The target was a GIY-YIG catalytic domain-containing protein from Sphingomonadaceae.

Target sequence: MDPSFAALVDNLPASLEKLLACLAHSGGLALATSVPARAVYLFSEGDDYLYVGRTNRLRQRYLEHCRGKHNDAPFAFKLSRHETGNLKEKGGRTRLALQDDLDFSDAFQKAKERVKSMAFRWVEVTDANEQCLFEIYATLTLKARFNDFENH

Starting binder sequence: SEEEERIARLGMLYFVTSKSPETQRNLLNLFRSVGEELMERVYRYARERYGDNERDAEAIRRLREERR

Folding the sequences together gives this model.
Amino acid sequence: MDPSFAALVDNLPASLEKLLACLAHSGGLALATSVPARAVYLFSEGDDYLYVGRTNRLRQRYLEHCRGKHNDAPFAFKLSRHETGNLKEKGGRTRLALQDDLDFSDAFQKAKERVKSMAFRWVEVTDANEQCLFEIYATLTLKARFNDFENH
Amino acid sequence: SEEEERIARLGMLYFVTSKSPETQRNLLNLFRSVGEELMERVYRYARERYGDNERDAEAIRRLREERR
Repeated sequence: MDPSFAALVDNLPASLEKLLACLAHSGGLALATSVPARAVYLFSEGDDYLYVGRTNRLRQRYLEHCRGKHNDAPFAFKLSRHETGNLKEKGGRTRLALQDDLDFSDAFQKAKERVKSMAFRWVEVTDANEQCLFEIYATLTLKARFNDFENH
Repeated sequence: SEEEERIARLGMLYFVTSKSPETQRNLLNLFRSVGEELMERVYRYARERYGDNERDAEAIRRLREERR
């Protein structure tokens, strides 16, 4: 039986507490063998909350963020836009154009190394409605700096 | 409740701004869990907030049709 919207909303603060209490992982590929598949996750640097996402393939999604090409690593791509002054709202170039730019490619590789060094936390969320709602709640409550409302 | 309405309004923001069909489908399913009275208030809010933008207004109309 699907939970009511009221029940989903009522659970959000407890889920956020769980997310923030999660022991942070870092160092790239060394995730525990028992990571859940379906989760909401958070990248942070200290108390600076940077990016929230959701996935049904947590280990693979983490590796994509850290090592993926431009389409697979949207967080690193967004960091690179900020670093190189290529923000879409300020006339920034298209993703396709930036993929061929040597200075942008260098920034993109450095951004992926930065993402690998970040604290990474997650909460298992198996219900699709709950997963979607919690991603929204966490993004806005934590004021995650690099979310752009586009998913993987 | 006020919190439910606040969260539903945030969901609407994500719906109108998203470029991902998967995200829009997930939000549609989420909105099917929202009661009719609350959903009508959210539609009114969305039309007032986003209705001047043609793309957003169309997205809201499609959401309402598909949610039925």

All structures and binding effects described here are model predictions, and experiments might show otherwise.

## Variant 1: L30F

Within the binder, the L30F change was predicted to decrease affinity sharply. L30, in helix 2, had rested against target residues F5, N129 and L133, but with phenylalanine there the binder could not be placed reliably. The rigid ring was probably too bulky for this space, and the starting design remained the current lead.

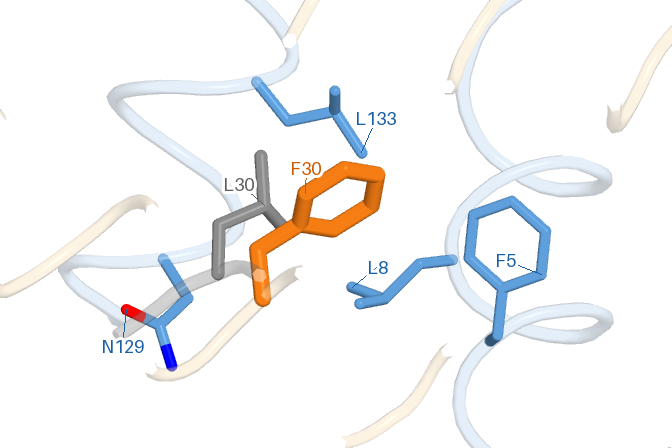
L30F beside target F5, L8, N129 and L133, with the old side chain in gray, the new one in orange and target residues in blue. Here and below, any dashes link polar atoms that lie close in one sampled model; the discussion ignores those that don't recur across predictions.

## Variant 2: L13A

The L13A variant was expected to bind about as tightly as the current lead, and was not adopted. Leucine and alanine at this helix 1 position both only grazed target F149, suggesting that the longer side chain contributed little.

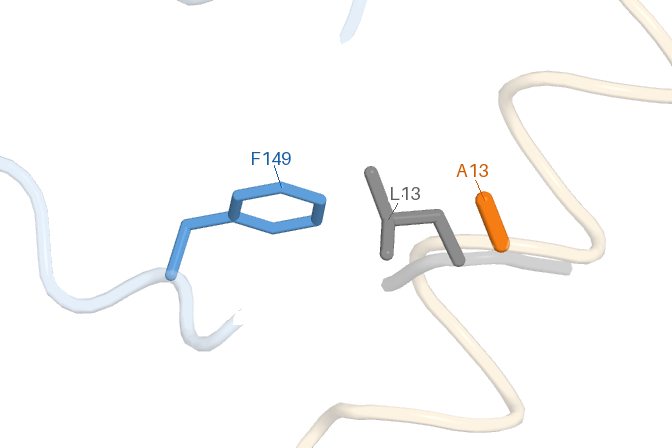
L13A near target F149.

## Variant 3: E3N and Y14D

Together, E3N and Y14D rendered the binder far less potent in the prediction, and were discarded. In helix 1, E3 had merely brushed target V9, whereas Y14 had lain against I136, T139 and F149. The variant had no dependable binding arrangement. A short, charged aspartate would suit that largely nonpolar patch poorly, although the two changes could not be separated.

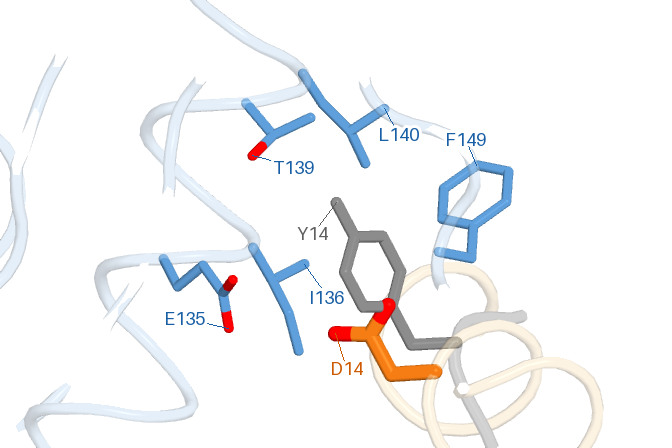
Y14D laid onto the earlier design's pose, with target I136, T139 and F149.

## Variant 4: Y14I

The model estimated that Y14I diminished binding, so tyrosine stayed. Isoleucine preserved the contacts with target I136 and F149 but no longer reached T139. Nonpolar character alone was apparently insufficient at this position.

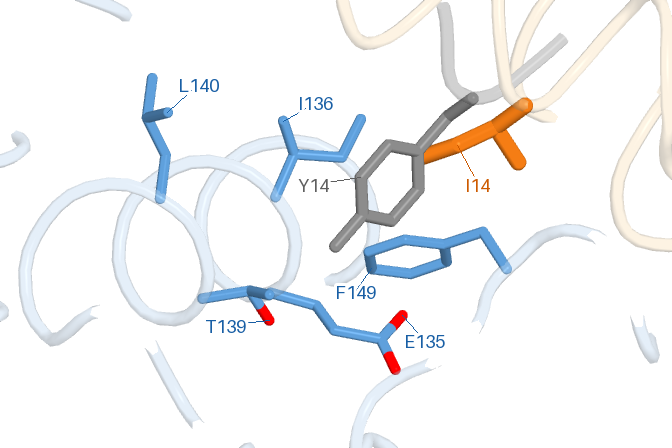
Y14I among target I136, T139 and F149.

## Variant 5: I7T

I7T impaired predicted binding and was rejected. I7, in helix 1, had nestled among target F5, V9, L12, L133 and Y137. Threonine lost L12 and Y137, and the salt bridge between binder K19 and target E150 also disappeared. A smaller, more polar side chain probably filled this hydrophobic pocket less well.

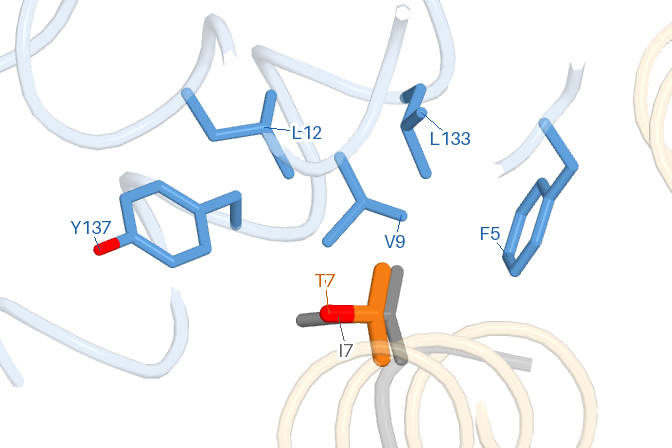
I7T with target F5, V9, L12, L133 and Y137.

## Variant 6: V34M

The V34M change did not appreciably alter computed affinity and was not kept. Both side chains touched target F5 from the loop after helix 2. Elsewhere, binder D56 gained contact with target H152, while binder K19 and L30 lost packing against E150 and F5, respectively. The position seemed to accept a longer nonpolar residue without net benefit.

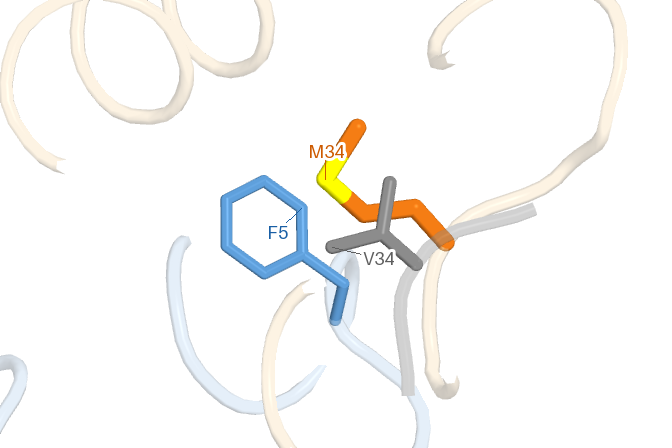
V34M next to target F5.

## Variant 7: Y14L

The Y14L variant was predicted to bind far less tightly than the current lead, and was dropped. Where tyrosine had covered target I136, T139 and F149, leucine left the binder with no reliable placement. Side-chain shape may have mattered, but the contacts did not explain why leucine fared worse than its isomer isoleucine.

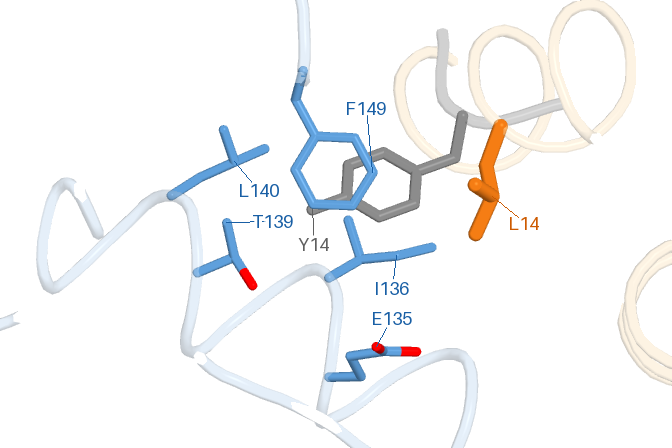
Y14L with target I136, T139 and F149.

## Variant 8: E3N and Y14M

Modelling suggested that E3N with Y14M made the binder less potent, and neither was retained. N3 skimmed target V9 as glutamate had, while M14 held I136 and F149 but missed T139. Binder E4 also lost packing against target F5, as did K19 against E150. The resemblance to Y14I pointed toward position 14, without excluding a role for E3N.

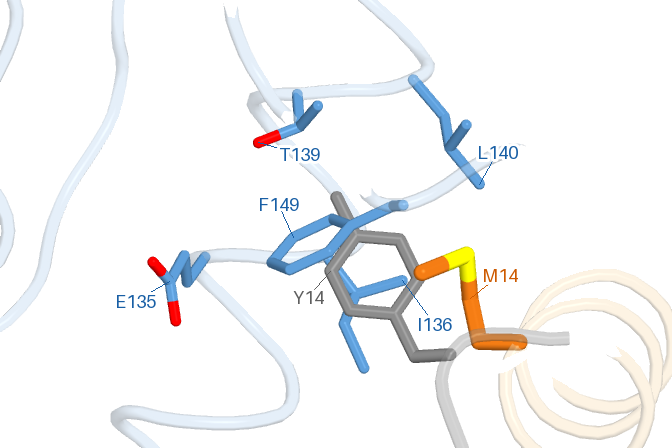
Y14M beside target I136, T139 and F149.

## Variant 9: A8L

The model estimated that A8L weakened binding, so alanine stayed. Either residue met target F5 from helix 1, but with leucine, binder I7 lost F5 and L12, and E4 lost A6. New contacts from binder L10 to target I136 and from D56 to H152 did not compensate. The added bulk may have nudged the helix out of its seat.

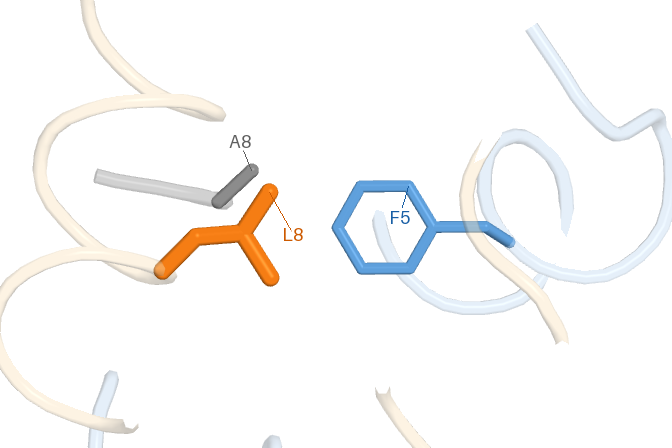
A8L against target F5.

## Variant 10: E22Y

E22Y left predicted binding essentially unmoved and was not adopted. In helix 2, glutamate had scarcely reached target R54, whereas tyrosine lay against it, as aromatic rings often do with arginine. Binder K19, however, lost its packing and salt bridge with target E150, so gain and loss may have cancelled.

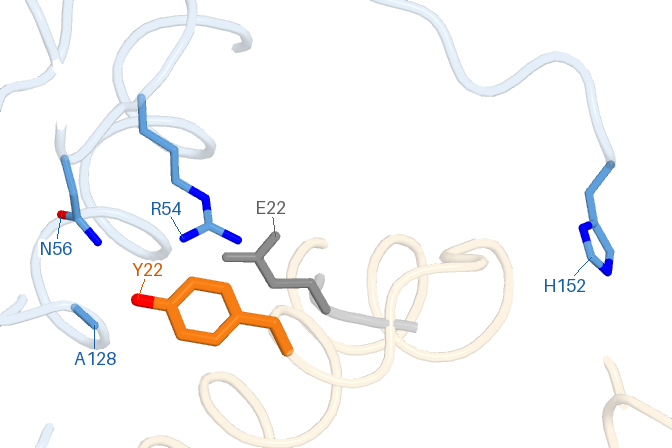
E22Y near target R54, N56, A128 and H152.

## Variant 11: N26S

The N26S change increased predicted affinity, and this variant became the current lead. Serine kept the asparagine's contact from helix 2 to target C132 and added a hydrogen bond to R54. A backbone-to-backbone hydrogen bond also formed between binder S33 and target F5. The smaller polar residue may have let the helix settle more favorably.

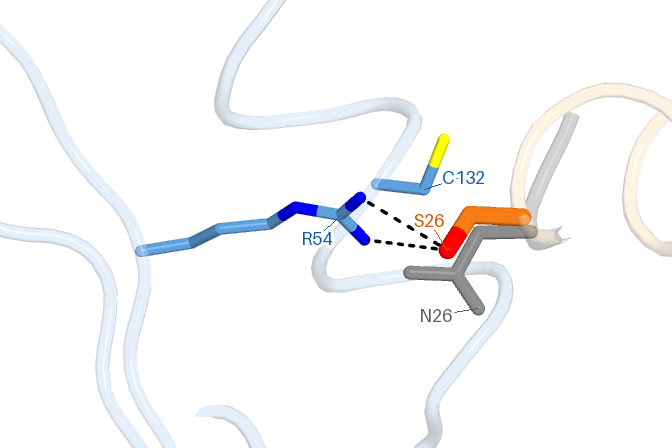
N26S with target R54 and C132.

## Variant 12: Y14K and S33T

The variant combining Y14K and S33T was expected to bind more tightly than the current lead, and replaced it. K14 touched target I136 and F149, just as tyrosine had in the N26S design. In helix 2, T33 preserved the serine's packing and backbone hydrogen bond with target F5.

Lysine's long carbon chain can cover nonpolar surface while its charge stays in water, and threonine offers an extra methyl group. Either might have helped, but the unchanged contacts did not explain the gain, and neither change was tested alone.

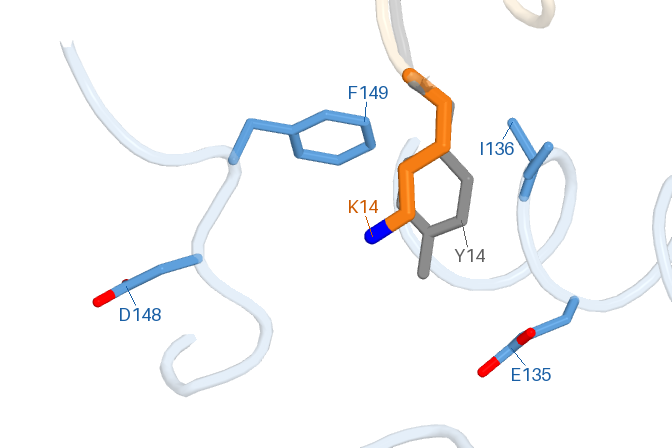
Y14K among target E135, I136, D148 and F149.

## Variant 13: I7V

I7V rendered the binder less potent in the model and was rejected. Valine retained target F5 and V9 but lost L12, L133 and Y137. Binder L30 also lost its packing on F5 and a backbone hydrogen bond to N129, and T23 replaced S26 as the partner of target R54. Since valine is nonpolar, the result suggested that this pocket needed isoleucine's size.

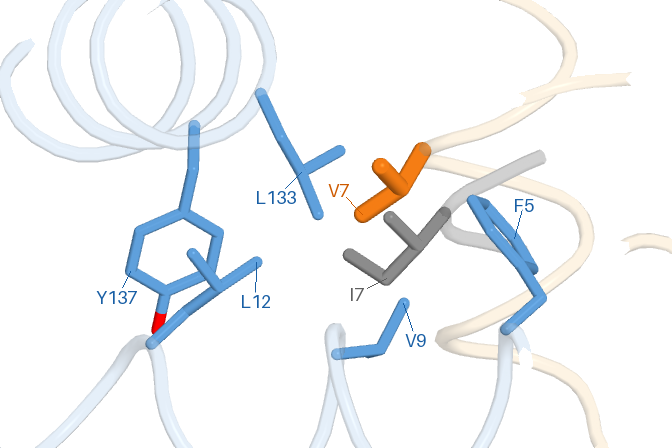
I7V with target F5, V9, L12, L133 and Y137.

## Variant 14: L63A

The model estimated that L63A reduced binding, so leucine stayed. Neither residue at this helix 4 position made lasting contact with the target, leaving the decline unexplained by the interface. Leucine may have supported the binder's own fold.

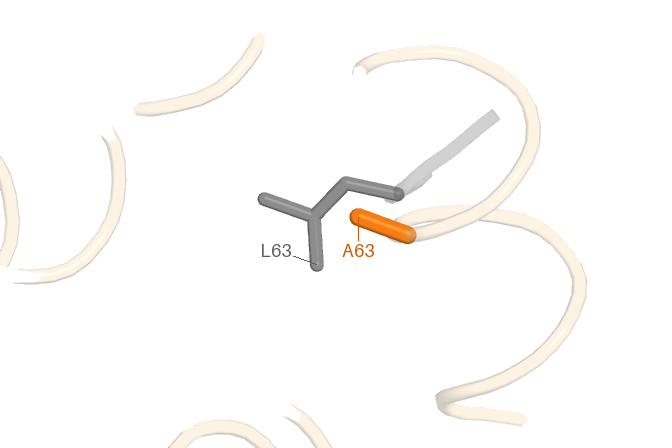
L63A, with no target residue close enough to be drawn.

## Variant 15: V16A

V16A impaired predicted binding and was discarded. V16, in helix 1, had only brushed target H152, and alanine made no persistent contact. Binder I7 lost target L12 and L133, L10 gained I136 and F149, and the hydrogen bond to R54 passed from S26 to T23. These scattered shifts suggested an indirect effect on how the helices sat.

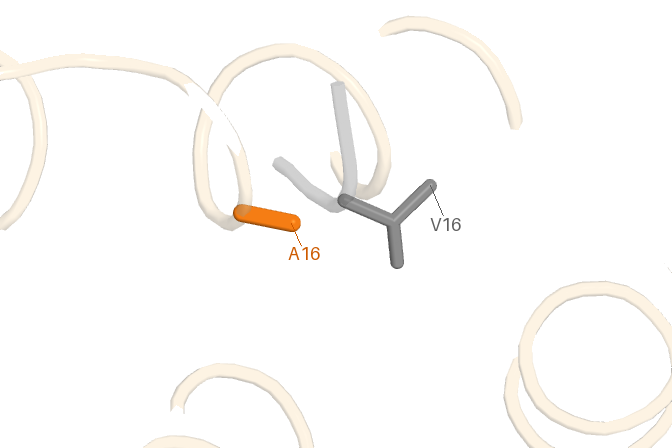
V16A, with no target residue near enough to be shown.

## Variant 16: L10A

The L10A change increased computed affinity and was carried forward. Alanine maintained the leucine's contact from helix 1 to target L140, and binder R6 now reached L140 too. Binder S26 exchanged its hydrogen bond to R54 for one to N129, against which it also packed. Removing bulk may have allowed a better overall fit, even though I7 lost L12 and L133.

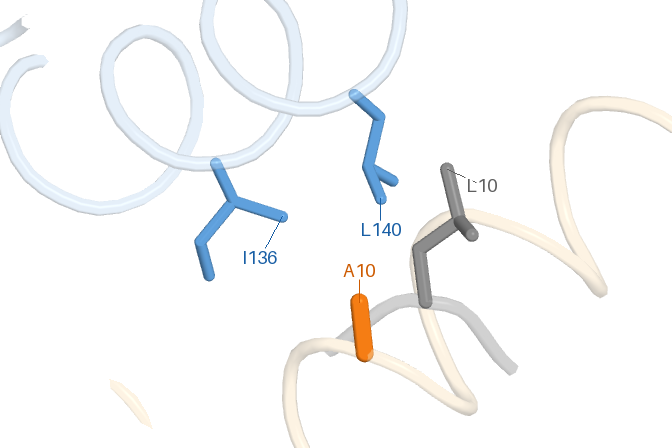
L10A beside target I136 and L140.

## The resulting design

The best design overall combined L10A, Y14K, N26S and S33T. It was predicted to bind far better than the starting binder, with a confidently modelled interface.

Final binder sequence: SEEEERIARAGMLKFVTSKSPETQRSLLNLFRTVGEELMERVYRYARERYGDNERDAEAIRRLREERR

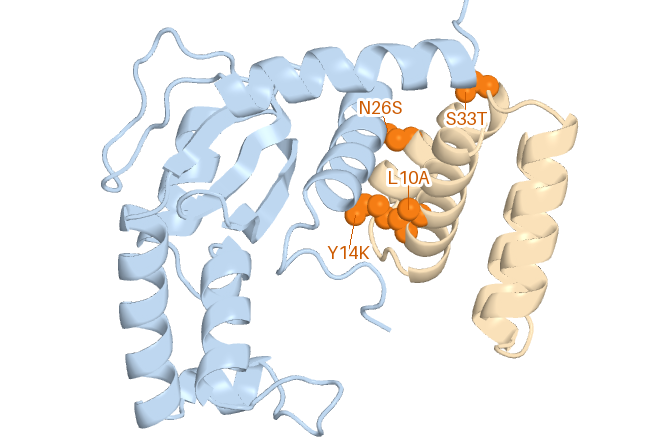
The final complex, with the target in pale blue, the binder in pale orange and side chains differing from the start as orange spheres.

The predictions favored a binder that enclosed target F5, here using E4, I7, A8, T33, V34 and L38. Position 7, which also met V9 and Y137, was better served by isoleucine than by smaller residues. Position 30 favored leucine over phenylalanine against target N129, C132 and L133. Alanine was preferred to leucine at both 8 and 10, facing F5 and L140, and serine to asparagine at 26, beside N129 and C132.

Position 14, over target I136 and F149, accommodated tyrosine or lysine, the latter tested only alongside S33T. Variants carrying isoleucine, leucine, methionine or aspartate there all fared worse. Hydrogen bonds completed the modelled interface, linking binder R6 to T141, T17 to the F149 backbone, S26 and N29 to N129, and the T33 backbone to that of F5.

Positions 13, 22 and 34 tolerated the changes tried. The predictions argued against adding bulk at 8 or 30, shrinking I7, or trimming V16 or L63 to alanine, even though those two residues made little or no contact with the target.